The binder covered a patch of the phosphocarrier protein HPr from Anaerobiospirillum formed mainly by the N-terminal strand and a neighboring helix rich in glutamate and lysine. It was a nanobody, numbered here sequentially along its chain.

Target sequence: MIEVTYKLTDPRGMHARPAGQLVKVLSGFKSSVQLGSGANRVDGKRLLAVMKLAMQQGDDLTLVFEGEDEAEAAKTAEEFLKQNL

Starting binder: DVQLVESGGGLVQAGGSLRLSCAASGFTFSDYNMYWGRQAPGKGREWVSGISDDGLIIAYASSVKGRFTISRDNAKNTLYLQMNNLKPEDTALYYCVKGDRKRRPVYGPDLDSAYWGQGTQVTVSS

Initially, the binder's CDR2 loop made backbone hydrogen bonds with the strand and salt bridges with target Lys82, while CDR3 met target Ile2, Lys75 and Glu78. All structures and outcomes below came from computational predictions assessed at the interface, not from measurements.

## Mutant 1

Binder Ile58 was changed to Ala and Pro105 to His. Ile58 had shared a backbone hydrogen bond with target Thr5, and Pro105 had rested on target Lys75. Predicted affinity rose, and this mutant became the current lead. Ala58 kept the backbone bond, while His105 spanned target Lys75, Glu78 and Glu79, hydrogen-bonding to the last. Target Glu3 gained a backbone bond to binder Tyr60 but lost its salt bridge with binder Lys65. Histidine's broader helix contact may have helped, although neither substitution was tested alone.

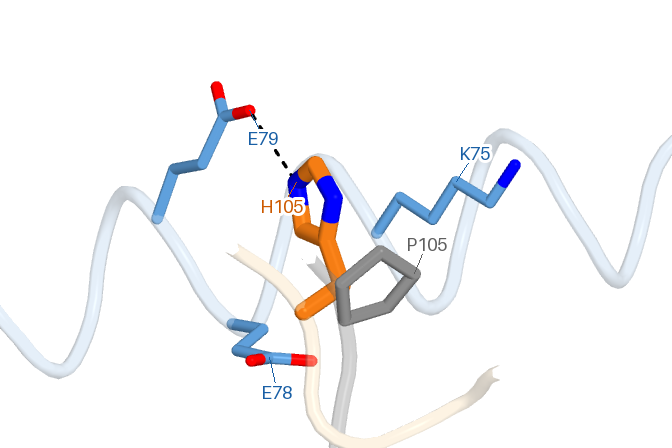
Pro105 to His, with the old side chain gray, the new one orange, and target Lys75, Glu78 and Glu79 blue. Each close-up shows one of several predicted models, with close polar atoms joined by dashes; the text goes by what most predictions agree on, which may be fewer bonds.

## Mutant 2

Ala58 to Thr and His105 to Tyr altered the residues bonded to target Thr5 and Glu79. The pair was predicted to destabilize the complex greatly. Thr58 retained the backbone bond, but Tyr105 touched only target Lys75 and Glu78, suggesting that the Glu79 contact mattered.

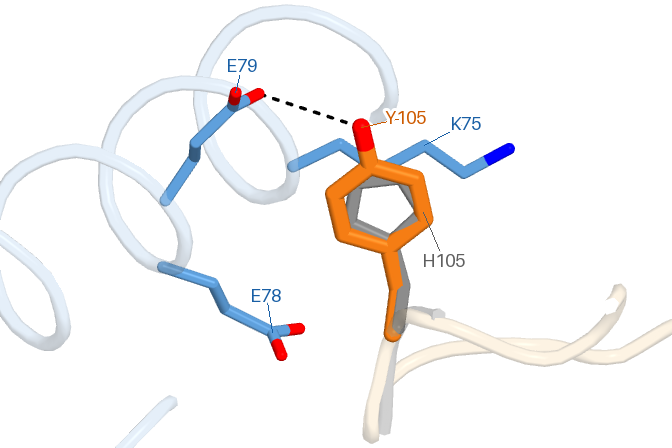
His105 to Tyr beside target Lys75, Glu78 and Glu79.

## Mutant 3

Asp53 to Thr replaced a salt-bridge partner of target Lys82, and Ala58 to Leu enlarged the residue paired with target Thr5. Predicted affinity fell sharply. The binder could not be placed reliably, leaving the cause unclear.

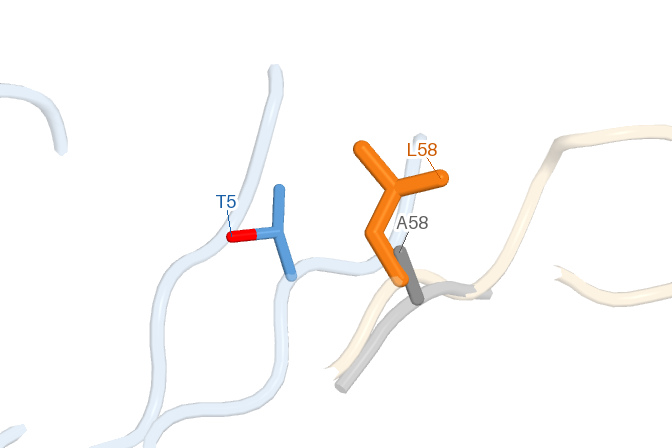
Ala58 to Leu beside target Thr5.

## Mutant 4

His105 to Glu and Val106 to Arg changed neighbors hydrogen-bonded to target Glu79 and Glu78, respectively. Together they were predicted to be very harmful. No dependable binding geometry emerged, though a glutamate facing these acidic residues might be repelled.

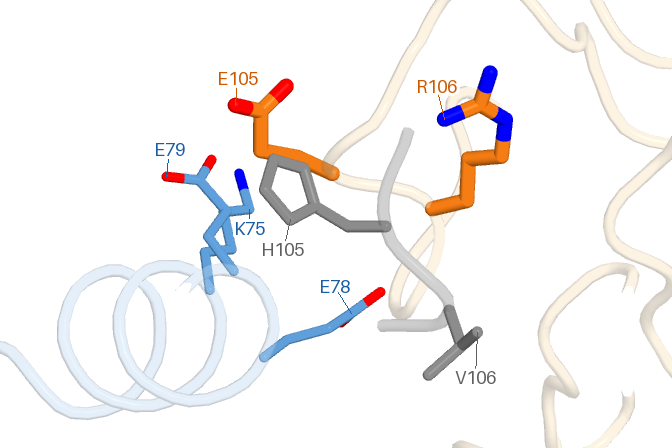
His105 to Glu and Val106 to Arg, overlaid on the current lead's pose near target Lys75, Glu78 and Glu79.

## Mutant 5

Tyr107 to Ser was combined with Gly108 to Arg. The tyrosine had lain against target Ile2, Ala71 and Lys75, whereas the glycine had no lasting contact. The substitutions were predicted to stabilize the complex, and both joined the current lead. Ser107 bonded to target Glu78 through backbone and side chain, while Arg108 lay against target Ile2 and formed a salt bridge with Glu70. These polar links plausibly outweighed the lost aromatic packing.

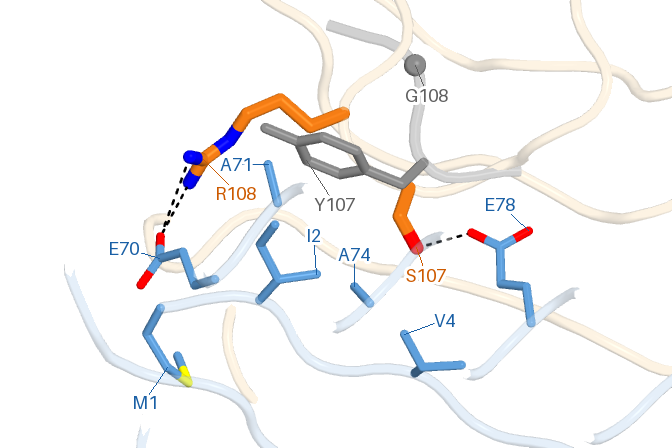
Tyr107 to Ser and Gly108 to Arg near target Ile2, Glu70, Ala71 and Glu78.

## Mutant 6

Ser107 to Tyr reverted a residue bonded to target Glu78, while Asp112 to Glu lengthened one without a consistent partner. A large fall in predicted affinity followed. The binder's placement was uncertain, but losing the serine's side-chain bond may have contributed.

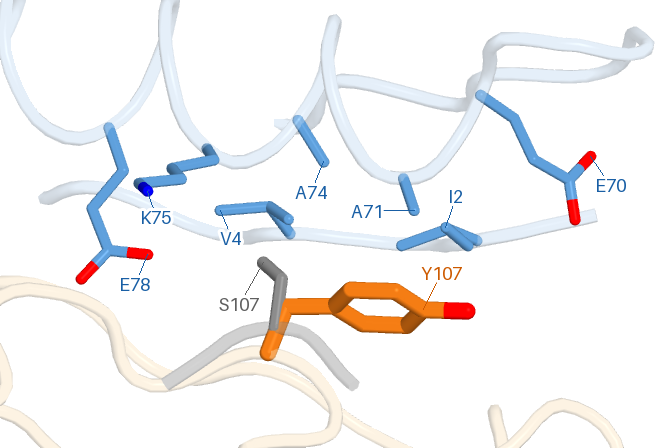
Ser107 to Tyr near target Ile2, Ala74, Lys75 and Glu78.

## Mutant 7

This mutant carried Ile57 to Leu and Arg108 to Asp. Ile57 had touched target Tyr6 and Glu78, and Arg108 target Ile2 and Glu70. Predicted affinity fell. Leu57 additionally reached target Val4 and Lys82, while Asp108 switched to a salt bridge with target Lys75. These gains apparently did not make up for the arginine's contacts.

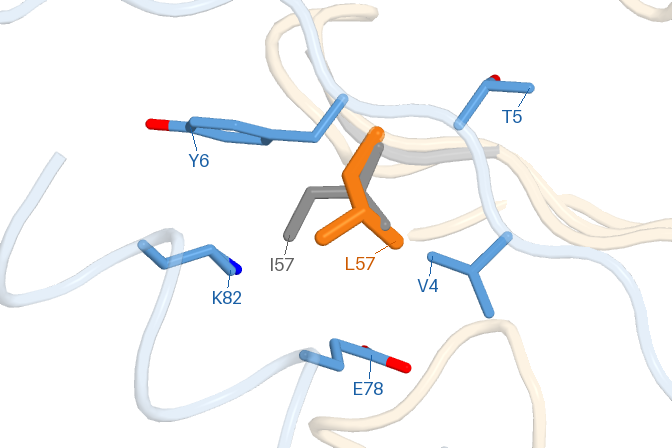
Ile57 to Leu among target Val4, Tyr6, Glu78 and Lys82.

## Mutant 8

Ser107 to Ile and Arg108 to Trp made the partners of target Glu78 and Glu70 hydrophobic. This was predicted to be harmful. Ile107 nestled against target Ile2, Ala74 and Lys75 without bonding to Glu78, Trp108 found no stable contact, and binder Asp53 lost its salt bridge to target Lys82. Nonpolar bulk seemed a poor exchange for those polar interactions.

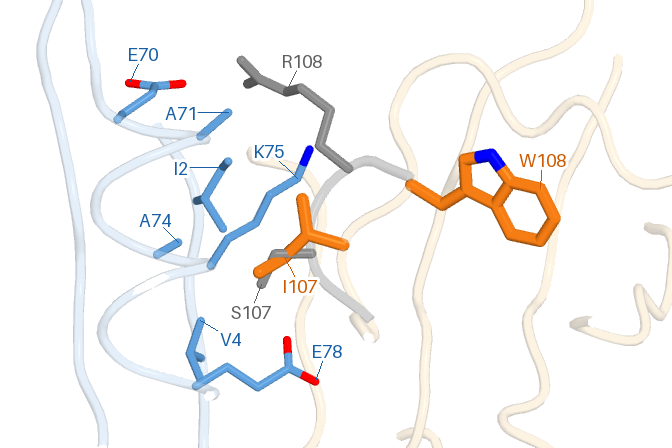
Ser107 to Ile and Arg108 to Trp near target Ile2, Glu70, Ala74, Lys75 and Glu78.

## Mutant 9

Val106 to Ala trimmed a residue whose backbone bonded to target Glu78, and Arg108 to Leu removed the charge facing target Glu70. The pair was predicted to destabilize the complex. Ala106 preserved its bond and Leu108 touched target Ile2 and Ala71, so the missing salt bridge was a likely cause.

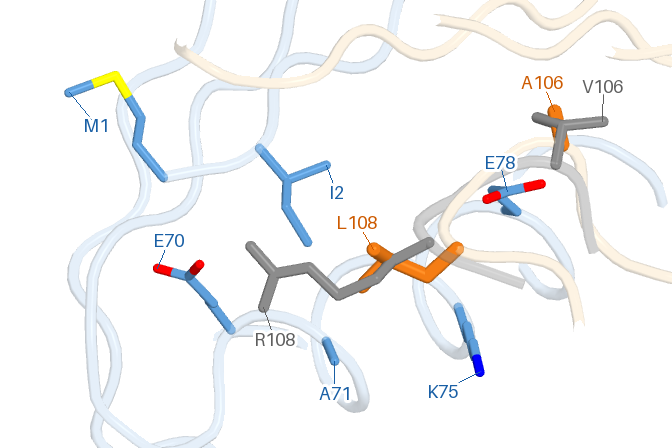
Arg108 to Leu and Val106 to Ala near target Ile2, Glu70, Ala71 and Glu78.

## Mutant 10

His105 to Lys and Arg108 to Glu replaced the partners of target Glu79 and Glu70. Predicted affinity fell steeply. Modelling gave no trustworthy arrangement, although reversing the charge next to Glu70 could have turned attraction into repulsion.

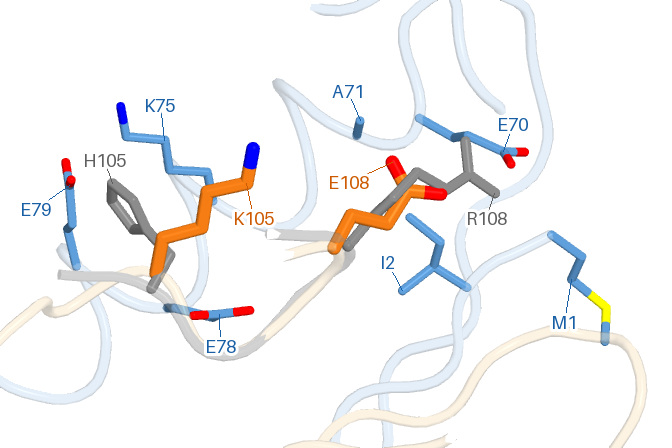
Arg108 to Glu and His105 to Lys near target Ile2, Glu70, Glu78 and Glu79.

## Mutant 11

Ile57 to Arg and Ala58 to Glu introduced charges where the binder had met target Tyr6, Glu78 and Thr5. They were predicted to be highly harmful. The new contacts could not be established; charged groups may be costly to accommodate along the paired strands.

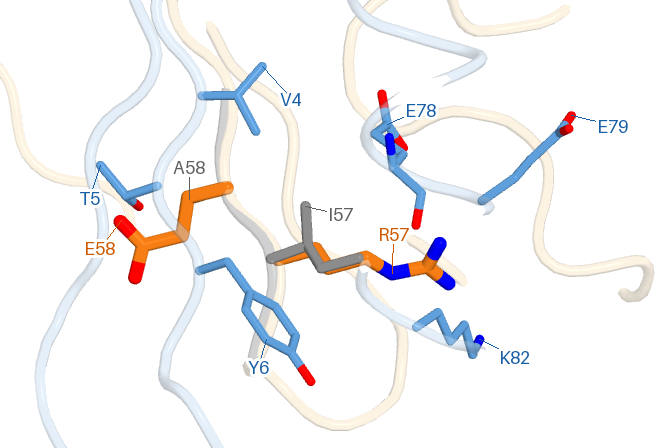
Ile57 to Arg and Ala58 to Glu, overlaid on the current lead's pose near target Thr5, Tyr6 and Glu78.

## Mutant 12

Ala58 to Pro and Ser107 to Arg affected residues hydrogen-bonded to target Thr5 and Glu78. The combination was predicted to destabilize the complex severely, and no clear binding mode was found. Proline lacks a backbone amide hydrogen and could have disrupted strand pairing, while arginine may have crowded the serine's site.

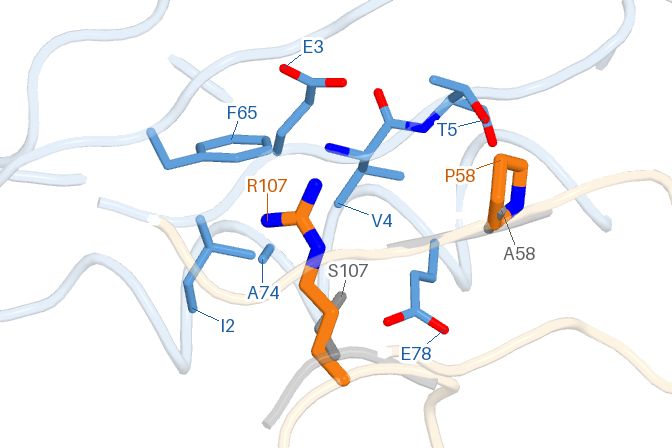
Ser107 to Arg and Ala58 to Pro, overlaid on the current lead's pose near target Ile2, Thr5 and Glu78.

## Mutant 13

Leu56 to Arg accompanied Ala58 to Met. Leu56 had lain against target Tyr6 and Lys7, and the two positions had backbone bonds to target Lys7 and Thr5. Predicted affinity fell markedly. Both bonds survived, Arg56 traded Lys7 packing for contact with target Thr9 and a hydrogen bond to Tyr6, and Met58 leaned on Thr5. These contacts did not explain the decline.

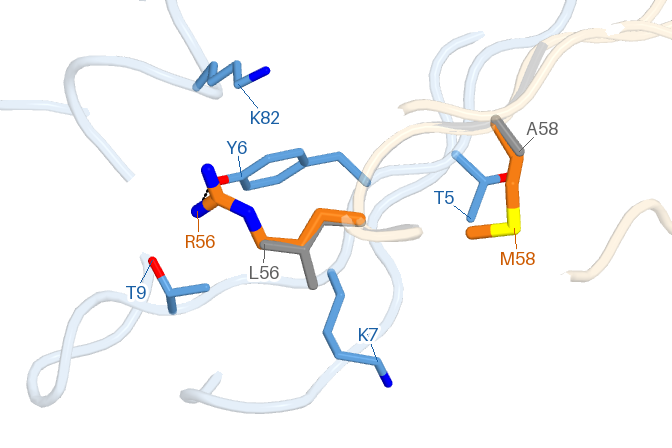
Leu56 to Arg and Ala58 to Met along target Thr5, Tyr6, Lys7 and Thr9.

## Mutant 14

Ile57 to Met changed a side chain touching target Tyr6 and Glu78, while Asp112 to Ala neutralized one with no persistent contact. The substitutions were predicted to be helpful, and both entered the current lead. Met57 kept those partners and reached target Val4, as did binder Ala59; Ala112 remained unengaged. Flexible methionine may have fitted better, but Leu57 had also reached Val4, and removing a negative charge could have contributed.

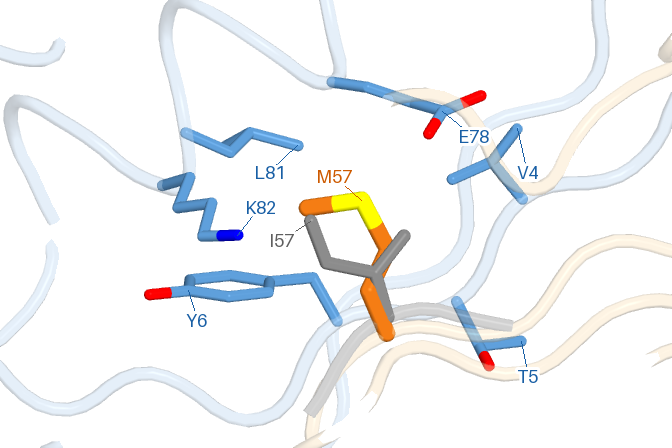
Ile57 to Met among target Val4, Tyr6 and Glu78.

## Mutant 15

Arg104 to His was paired with His105 to Val. Arg104 had only grazed target Glu78, whereas His105 had covered target Lys75, Glu78 and Glu79. Predicted affinity fell far below the current lead's. His104 just brushed target Glu78 and Lys82, and Val105 lost Glu79, again implicating that hydrogen bond.

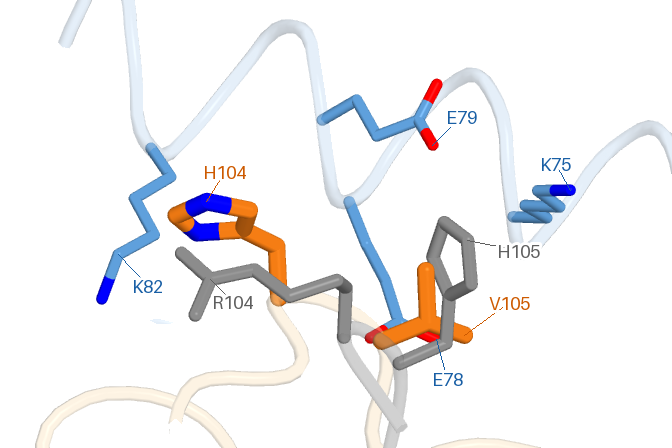
His105 to Val and Arg104 to His near target Lys75, Glu78, Glu79 and Lys82.

## Mutant 16

His105 to Leu and Ser107 to Tyr exchanged the side chains bonded to target Glu79 and Glu78. This was predicted to destabilize the complex strongly. Leu105 touched only target Lys75, and Tyr107 met target Ile2, which binder Arg108 no longer contacted. Losing the bonds to both glutamates probably outweighed gains elsewhere.

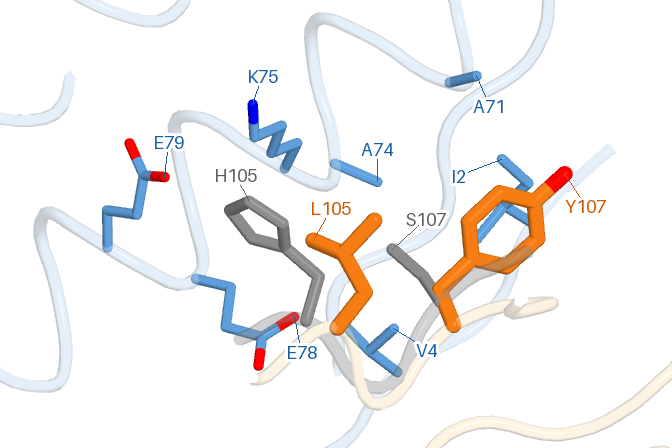
His105 to Leu and Ser107 to Tyr near target Ile2, Lys75, Glu78 and Glu79.

## Mutant 17

Ala58 to Leu and Val106 to Ala altered residues with backbone bonds to target Thr5 and Glu78. The predicted effect was very harmful. Both bonds persisted, but binder Ala59, Tyr60 and Arg108 lost packing against target Val4, Glu3 and Glu70, respectively. The binder may have shifted unfavorably, despite regaining the salt bridge from its Lys65 to Glu3.

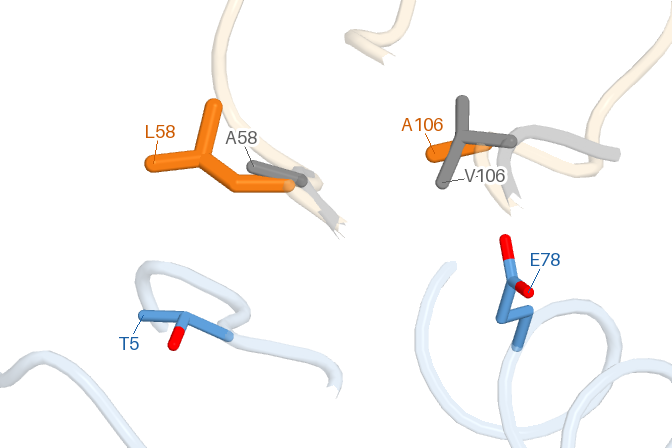
Ala58 to Leu and Val106 to Ala with target Thr5 and Glu78.

## Mutant 18

Ala58 to Thr added a branch opposite target Thr5, and Ser107 to Gly removed the hydroxyl bonded to target Glu78. Predicted affinity fell. Both positions kept their backbone bonds, but binder Tyr60 and Ser62 lost contact with target Glu3 and Met1. Those losses and the missing hydroxyl may have outweighed new salt bridges to target Lys82 and Glu3.

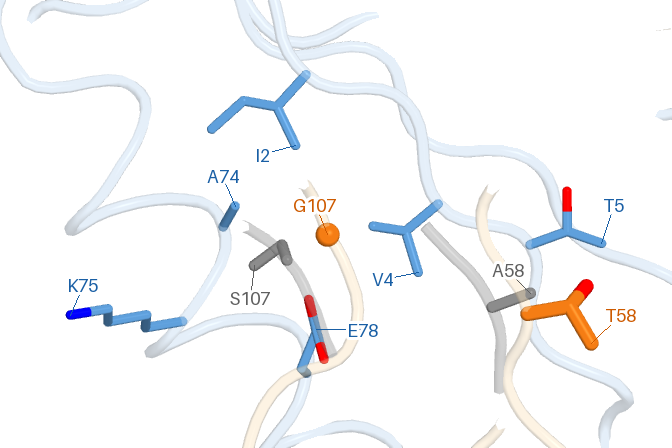
Ser107 to Gly and Ala58 to Thr near target Thr5 and Glu78.

## The resulting design

The best design carried Ile57 to Met, Ile58 to Ala, Pro105 to His, Tyr107 to Ser, Gly108 to Arg and Asp112 to Ala. Its predicted affinity was far above that of the starting binder, and its interface was modelled with confidence.

Final binder: DVQLVESGGGLVQAGGSLRLSCAASGFTFSDYNMYWGRQAPGKGREWVSGISDDGLMAAYASSVKGRFTISRDNAKNTLYLQMNNLKPEDTALYYCVKGDRKRRHVSRPDLASAYWGQGTQVTVSS

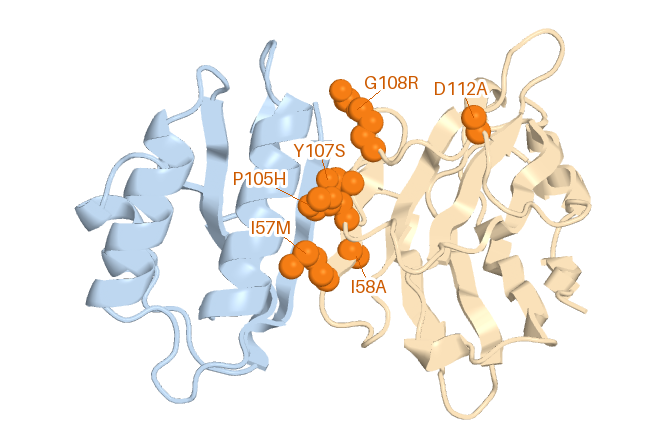
The final complex, with the target pale blue, the binder pale orange and the substituted side chains as orange spheres.

Because substitutions came in pairs, preferences at single positions remained inferences. Along the target strand, the predictions favored backbone pairing from binder positions 56, 58 and 60 to target Lys7, Thr5 and Glu3, with hydrophobic Leu56 and Met57 and a small Ala58. Along the helix, they favored polar partners for the target's glutamates: His105 for Glu79, Ser107 and the Val106 backbone for Glu78, and positively charged Arg108 for Glu70. They disfavored mutants that put charges at binder positions 56 to 58, replaced Ala58 with proline or larger residues, gave up His105, swapped Ser107 for glycine or a bulky residue, or made position 108 acidic or hydrophobic.